User: The target is a bacterial nucleotidyltransferase: MNAFDPLQILQVLDKHKVRFVVIGGIAGRLWGSTTVTNDLDICYARDRQNLEALATALRELKVKLRGADRDLQFIADARTLKMGDCFTFTTIAGNLECLGTPVGSGGYEALARTATRMDVGGVTILVASIEDLIQMKRAAGRPKDLIEVEVLAAVREELEGR

The starting binder is a nanobody: QVQLVESGGGVVQPGRSLRLSCAASGFTIIDIDMGWYRQAPGKQRELVAYILAVLNLKRYADSVKGRFTISRDNSKNTMYLQMNSLKPEDTAVYYCARFFPILRGASYWGQGTQVTVSS

Backbone model:
Amino acid sequence: MNAFDPLQILQVLDKHKVRFVVIGGIAGRLWGSTTVTNDLDICYARDRQNLEALATALRELKVKLRGADRDLQFIADARTLKMGDCFTFTTIAGNLECLGTPVGSGGYEALARTATRMDVGGVTILVASIEDLIQMKRAAGRPKDLIEVEVLAAVREELEGR
Amino acid sequence: QVQLVESGGGVVQPGRSLRLSCAASGFTIIDIDMGWYRQAPGKQRELVAYILAVLNLKRYADSVKGRFTISRDNSKNTMYLQMNSLKPEDTAVYYCARFFPILRGASYWGQGTQVTVSS
Repeated sequence: MNAFDPLQILQVLDKHKVRFVVIGGIAGRLWGSTTVTNDLDICYARDRQNLEALATALRELKVKLRGADRDLQFIADARTLKMGDCFTFTTIAGNLECLGTPVGSGGYEALARTATRMDVGGVTILVASIEDLIQMKRAAGRPKDLIEVEVLAAVREELEGR
Repeated sequence: QVQLVESGGGVVQPGRSLRLSCAASGFTIIDIDMGWYRQAPGKQRELVAYILAVLNLKRYADSVKGRFTISRDNSKNTMYLQMNSLKPEDTAVYYCARFFPILRGASYWGQGTQVTVSS
């Protein structure tokens, strides 16, 4: 079985000094959600220096756009990243979604202000706050997202009760 | 009802090994982050090792790195702590718990199992 290895993706992003906040299902899992997820979602900073760092990391991860025409070649460079806002990739370590401004968020700077730093074995990452995760899931609004809101709210209550 | 039960403790001489078990009931451990803690007399509980299911990541306190190995057997719904090269300073009551990686918190504490390392 091919393994989804989000740690490998995170290590490559950190190696290249990419500024990002972990969001979505992996962030929920790191807070304590038991909901299974098969991709890594990040919100990235949109300044040119960061877009260049992200492009370099994406090239090392050998990304391809998911759902794009098979003949369409994605060029991982800062200009292309600046022109878009949501990129859904496959990588050598599994699926990665990169968002400039996730729905229900204020973007990287807002998410980073309330994010929690976490050390995962020599890589320090920012993880979106449980409140921001809930807000993004509510904004997405699909039935599965609204179920996950309930899961995250329950995790939050358990953590507050400790 | 969610319950964790530790076993496998005992009295051993320095340099010997023990394997602790943490049997889970009321939930399945395959997607749950779990940790081993210990508490020596007069001290606070300290995190010894943990496993993050979502990242397939195992981590250890510096004092036990290289000597202890955390593992799990999902078919038996059981987590283990293999403790090699035991030292007197490893003497403690050992607990397993559900681990919350961001706050480094824990819940569903078991009763604990005593490990005593002495001549």

How does it sit on the target?

Advisor: All structures here are predicted, and the binding outcomes are computed from them rather than measured. Numbering is sequential along each chain, not by an antibody scheme.

In the binder's CDR3, Phe100, Pro101, Ile102 and Leu103 cover a hydrophobic patch that includes target Leu30, Trp31, Met118 and Leu159, while binder Arg98 hydrogen-bonds to the backbone of target Gly32. In CDR2, Leu55 rests against target Pro6, Leu30 and Val120. CDR1 meets target Arg29 and Thr34.

User: Might the Tyr50Phe mutant be expected to bind more poorly?

Advisor: No, predicted binding is similar. Neither ring makes a lasting target contact from this CDR2 position, so the hydroxyl seems dispensable. The starting design remains the template, the best design so far.

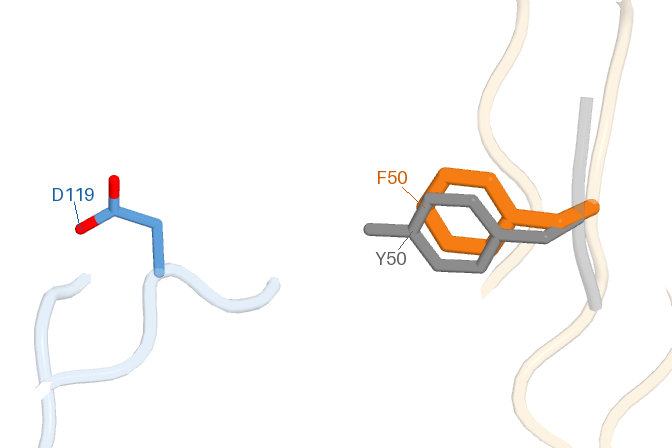
Binder Tyr50Phe with target Asp119, showing the old side chain in gray, the new in orange and the target in blue. These views use one predicted model apiece and draw its polar contacts as dashes; only those that persist from model to model count as bonds in the text.

User: Does Ala53Val strengthen the binder's hold?

Advisor: Yes, modelled binding strengthens, and this mutant becomes the template. Either CDR2 residue only grazes target Arg29, but neighbouring binder Val54 gains contact with target Ile26. The branched side chain may help by adjusting the loop.

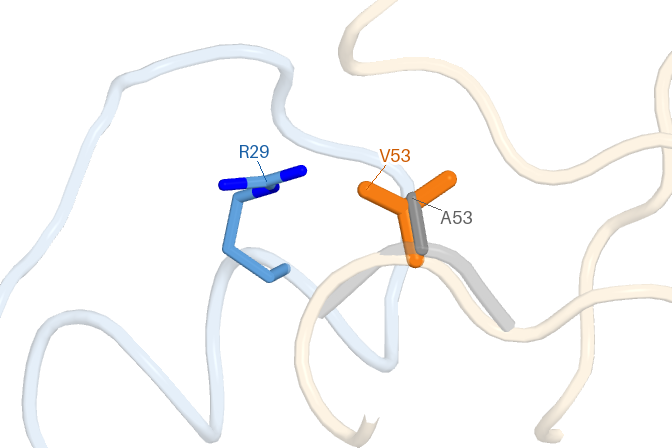
Binder Ala53Val with target Arg29.

User: Is the Tyr108Lys version a better binder than the template?

Advisor: No, they are predicted to be on par, so Tyr108 stays. In CDR3, the tyrosine brushes target Glu158, whereas lysine forms a salt bridge with it. The cost of shedding water may offset that attraction.

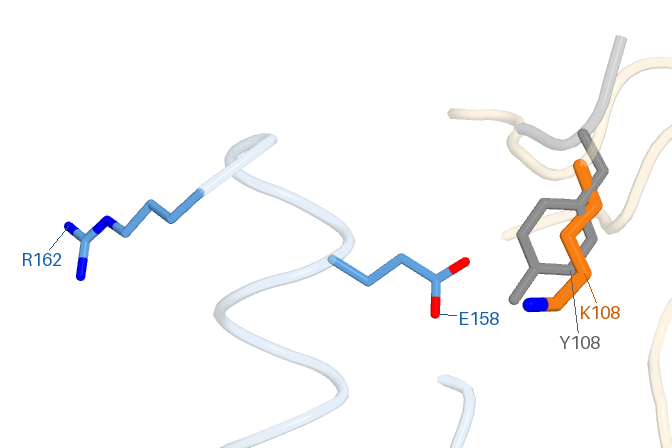
Binder Tyr108Lys with target Glu158 and Arg162.

User: Does Gly105Val strengthen binding?

Advisor: Yes, computed binding improves, and the mutation is kept. The CDR3 glycine has no stable contact, while valine lies against target Arg162. Binder Asp31 also gains contact with target Thr34. Valine plausibly adds packing surface and stiffens the loop.

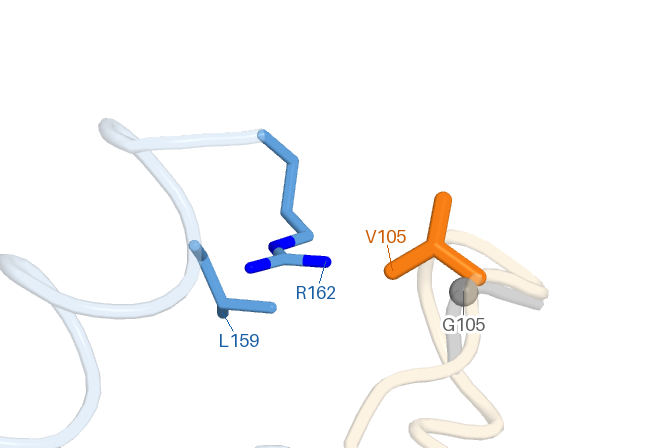
Binder Gly105Val with target Leu159 and Arg162.

User: Might Asp31Asn with Ile102Val bind more poorly?

Advisor: No, it is expected to bind better, and both mutations join the template. In CDR1, asparagine replaces aspartate's salt bridge to target Arg29 with a hydrogen bond, keeping the existing backbone bond. In CDR3, the shorter valine gives up target Val127 but gains a backbone-to-backbone hydrogen bond with target Leu30, perhaps by letting the loop settle closer. Neither mutation can be credited alone.

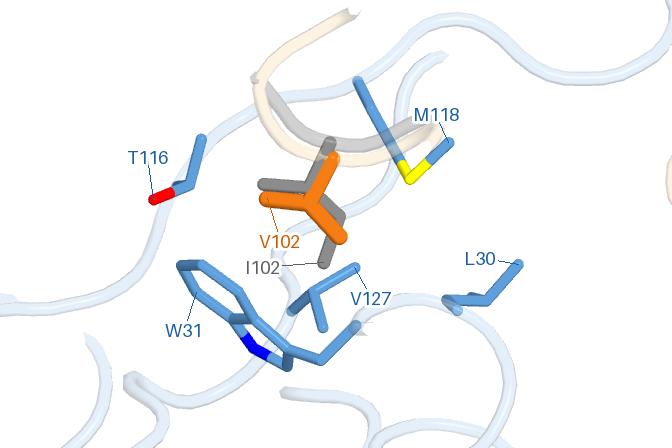
Binder Ile102Val with target Leu30, Trp31, Thr116, Met118 and Val127.

User: Do Leu52Ile and Val54Ile together tighten the hold?

Advisor: Yes, predicted binding strengthens, and both CDR2 mutations carry forward. Residue 52 still skims target Leu30, with its other light contact moving from Val120 to Met118. Binder Ile54 keeps target Ile26 and Arg29 and also reaches Thr37. A closer hydrophobic fit at either position could explain the gain.

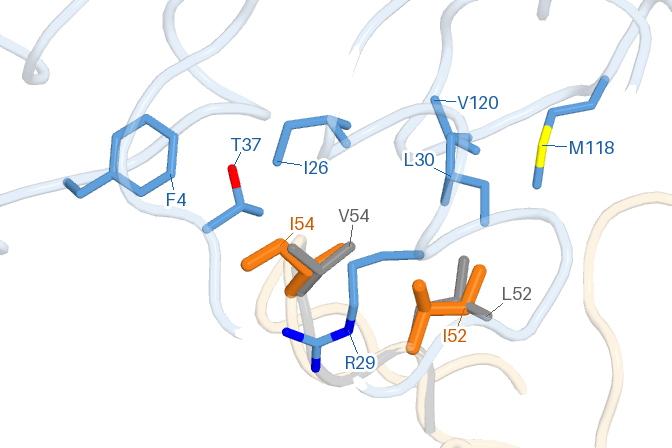
Binder Val54Ile and Leu52Ile with target Ile26, Arg29, Leu30, Thr37, Met118 and Val120.

User: Is Ile32Asn with Ala106Phe a better binder than the template?

Advisor: No, it is modelled as a poorer binder and is dropped. In CDR1, isoleucine sits against target Thr34, which asparagine hardly reaches. In CDR3, residue 106 goes from grazing target Arg162 to bonding with it through the backbone. Lost packing may outweigh that hydrogen bond, though either mutation could be responsible.

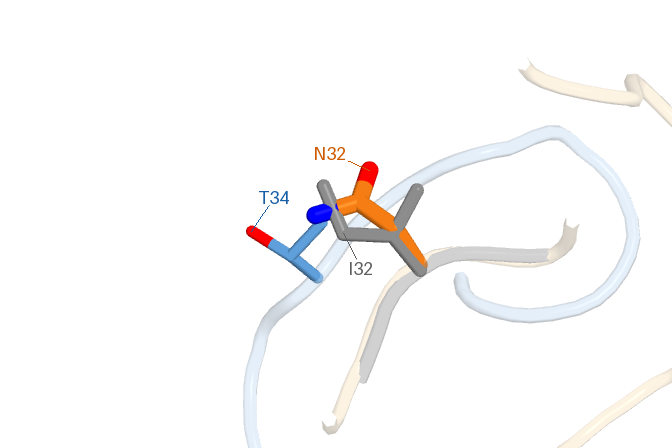
Binder Ile32Asn with target Thr34.

User: Does Val102Phe strengthen binding?

Advisor: No, predicted binding gets much weaker, so valine stays. The ring reaches target Val127, but the backbone hydrogen bond to target Leu30 disappears. Binder Pro101 shifts from target Leu30 to Met118, and binder Leu103 loses target Trp31. The bulk probably pushes CDR3 out of place.

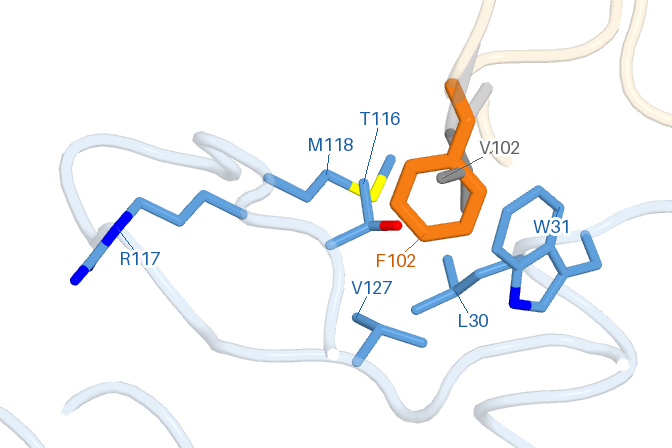
Binder Val102Phe with target Leu30, Trp31, Thr116, Met118 and Val127.

User: Might Leu55Phe be expected to bind more poorly?

Advisor: No, computed binding is similar, and the template keeps leucine. Phenylalanine retains leucine's partners and adds target Leu7, Leu10 and Ile26. However, binder Asn31 loses its backbone bond to target Arg29, and binder Ile54 and Leu57 lose some packing. Gains and losses appear to cancel.

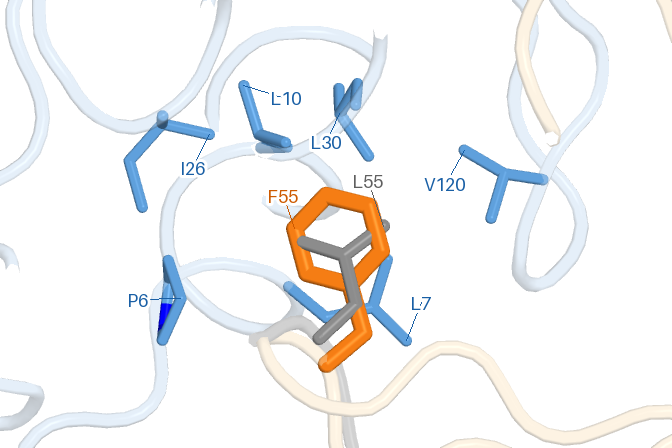
Binder Leu55Phe with target Pro6, Leu7, Leu10, Ile26, Leu30 and Val120.

User: Do Thr28Ser and Ile54Val strengthen the hold?

Advisor: No, modelled binding stays roughly where it was, and neither is kept. CDR1 residue 28 has no steady contact either way. Binder Val54 no longer reaches target Thr37. Backbone bonds to target Arg29 and Leu30 also go, while binder Asn31 gains a hydrogen bond to target Thr34. Isoleucine's extra carbon at 54 thus seems inessential.

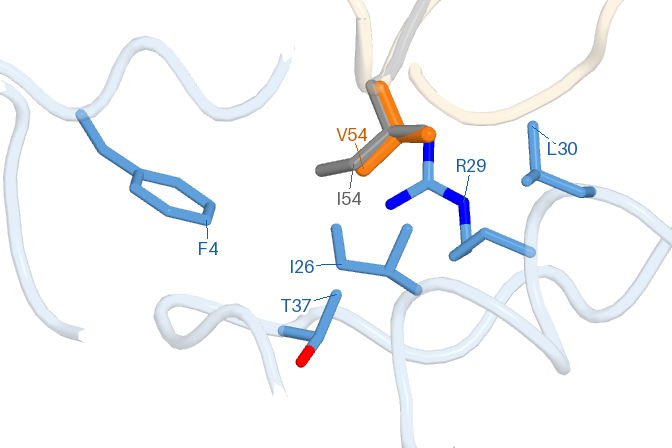
Binder Ile54Val with target Ile26, Arg29 and Thr37.

User: Is Leu55Tyr with Ala106Asp better than the template?

Advisor: No, it is predicted to bind far more poorly and is set aside. In the template, Leu55 sits among hydrophobic target residues and Ala106 brushes target Arg162. The mutant cannot be placed reliably, so its contacts offer no explanation. Burying tyrosine's hydroxyl could be costly, since phenylalanine is tolerated, but the aspartate may also contribute.

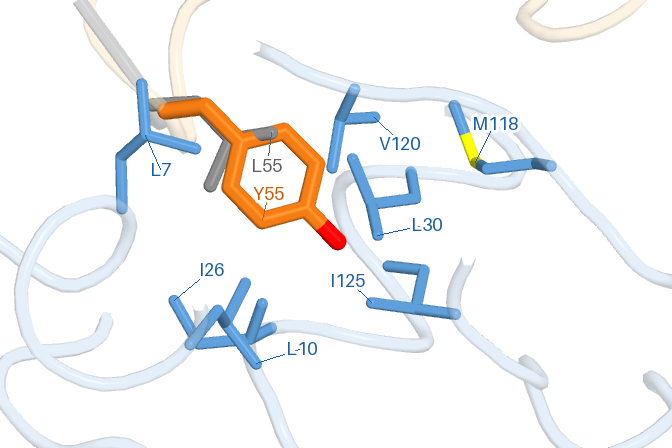
Binder Leu55Tyr, laid onto the template's pose, with target Leu7, Leu10, Ile26, Leu30 and Val120.

User: Does Val102Tyr strengthen binding?

Advisor: No, computed binding falls sharply, and valine stays. Tyrosine keeps target Trp31, Thr116 and Met118 but loses both the packing and the backbone bond with Leu30. Binder Leu103 again leaves target Trp31. Together with phenylalanine, this suggests that an aromatic ring is too large here.

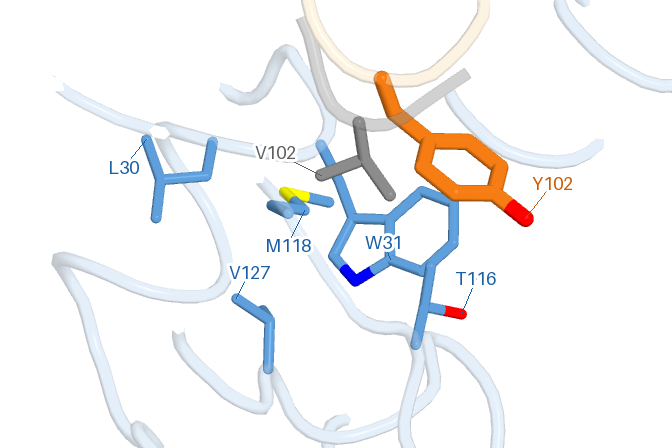
Binder Val102Tyr with target Leu30, Trp31, Thr116, Met118 and Val127.

User: Might Ile54Tyr with Arg59Gln bind more poorly?

Advisor: Yes, poorer binding is expected, so the template stands. Tyrosine keeps isoleucine's partners and adds a hydrogen bond to the backbone of target Thr37, but binder Asn31 stops packing against target Arg29. Also in CDR2, glutamine grazes only target Gly121, where arginine skims Val120 and Gly122 too. Crowding by the ring is possible, but the two effects cannot be separated.

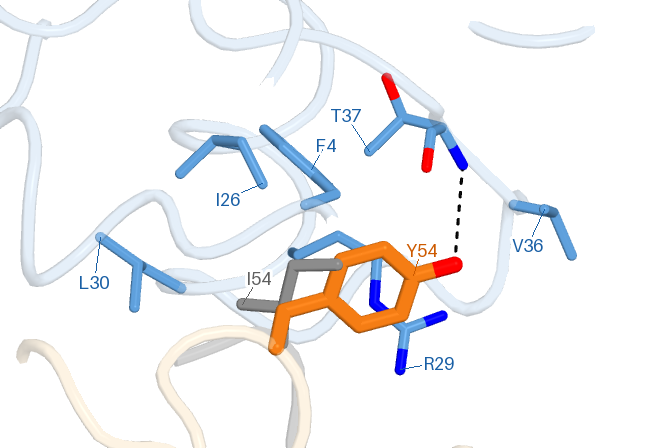
Binder Ile54Tyr with target Ile26, Arg29 and Thr37.

User: Do Asn56Phe and Leu103Phe tighten the hold?

Advisor: No, predicted binding is far weaker, and both are dropped. CDR2 residue 56 goes from no lasting contact to brushing target Phe4 and Pro6. CDR3 residue 103 keeps target Trp31 and adds Thr116. These contacts do not explain the loss.

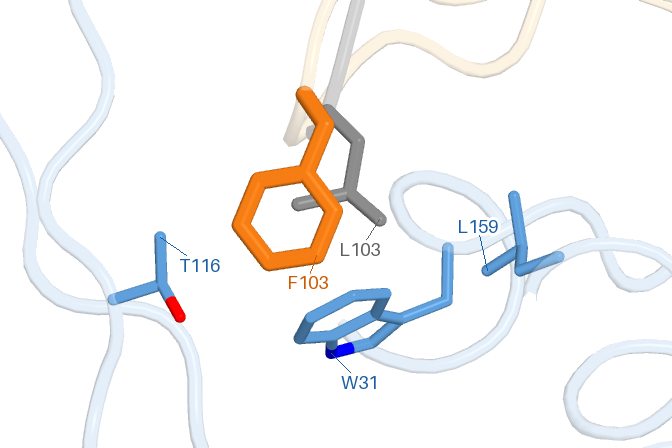
Binder Leu103Phe with target Trp31, Thr116 and Leu159.

User: Is the Ile54Asp version a better binder than the template?

Advisor: No, it is modelled as a far poorer binder, so isoleucine stays. Aspartate forms a salt bridge with target Arg29 but loses Thr37. CDR1 loses packing against target Arg29 and Thr34, and binder Val102 loses its backbone bond. A charge beside hydrophobic target Ile26 probably costs more than the salt bridge returns.

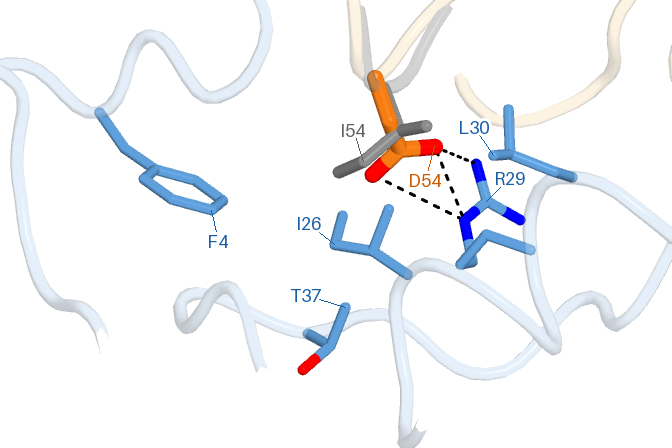
Binder Ile54Asp with target Ile26, Arg29 and Thr37.

User: Do Asp33Ser and Leu55Asn strengthen binding?

Advisor: No, computed binding is much weaker, and the template is unchanged. In CDR1, serine loses aspartate's light touch on target Arg29. Asparagine keeps none of leucine's contacts with target Pro6, Leu30 and Val120, and the whole binder shifts. Losing a hydrophobic anchor is a likely cause, although Asp33Ser may share the blame.

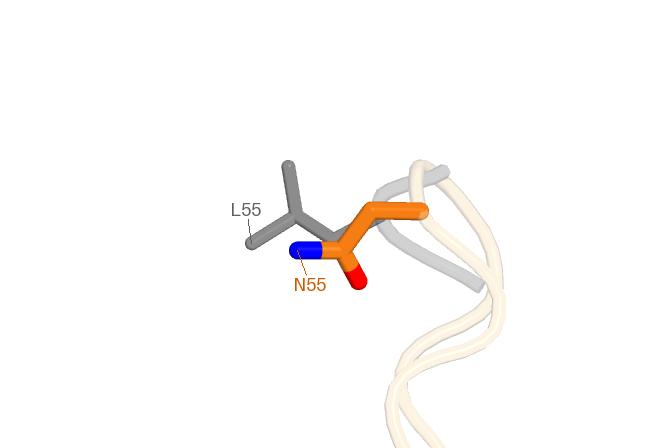
Binder Leu55Asn, with the template laid onto the new pose and no target residue near enough to draw.

User: Which design is best overall?

Advisor: The best carries Asp31Asn, Leu52Ile, Ala53Val, Val54Ile, Ile102Val and Gly105Val. It is predicted to bind far better than the start, with a confidently modelled interface.

Its sequence is: QVQLVESGGGVVQPGRSLRLSCAASGFTIINIDMGWYRQAPGKQRELVAYIIVILNLKRYADSVKGRFTISRDNSKNTMYLQMNSLKPEDTAVYYCARFFPVLRVASYWGQGTQVTVSS

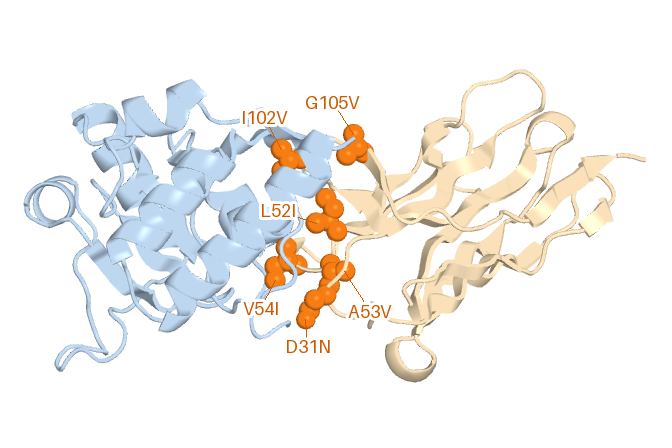
The whole final complex, with the target pale blue, the binder pale orange and side chains that differ from the start as orange spheres.

User: What does this target want from a binder?

Advisor: The predictions favor compact hydrophobic side chains around the target helix bearing Ile26, Arg29, Leu30 and Trp31. In the binder's CDR2, that means valine at 53, isoleucine or valine at 54, and leucine or phenylalanine at 55. In CDR3, they favor a small branched residue at 102, flanked by Phe100, Pro101 and Leu103, plus valine at 105 against target Arg162. Hydrogen bonds from binder Asn31, Arg98, Ser107 and the Val102 backbone complete the interface.

They disfavor aromatic rings at 102 and aspartate at 54. Paired mutations also caution, less directly, against polar groups at 32 and 55 and rings at 54, 56 and 103. An added contact or salt bridge is not enough to improve predicted binding, especially when it disturbs the packing around it.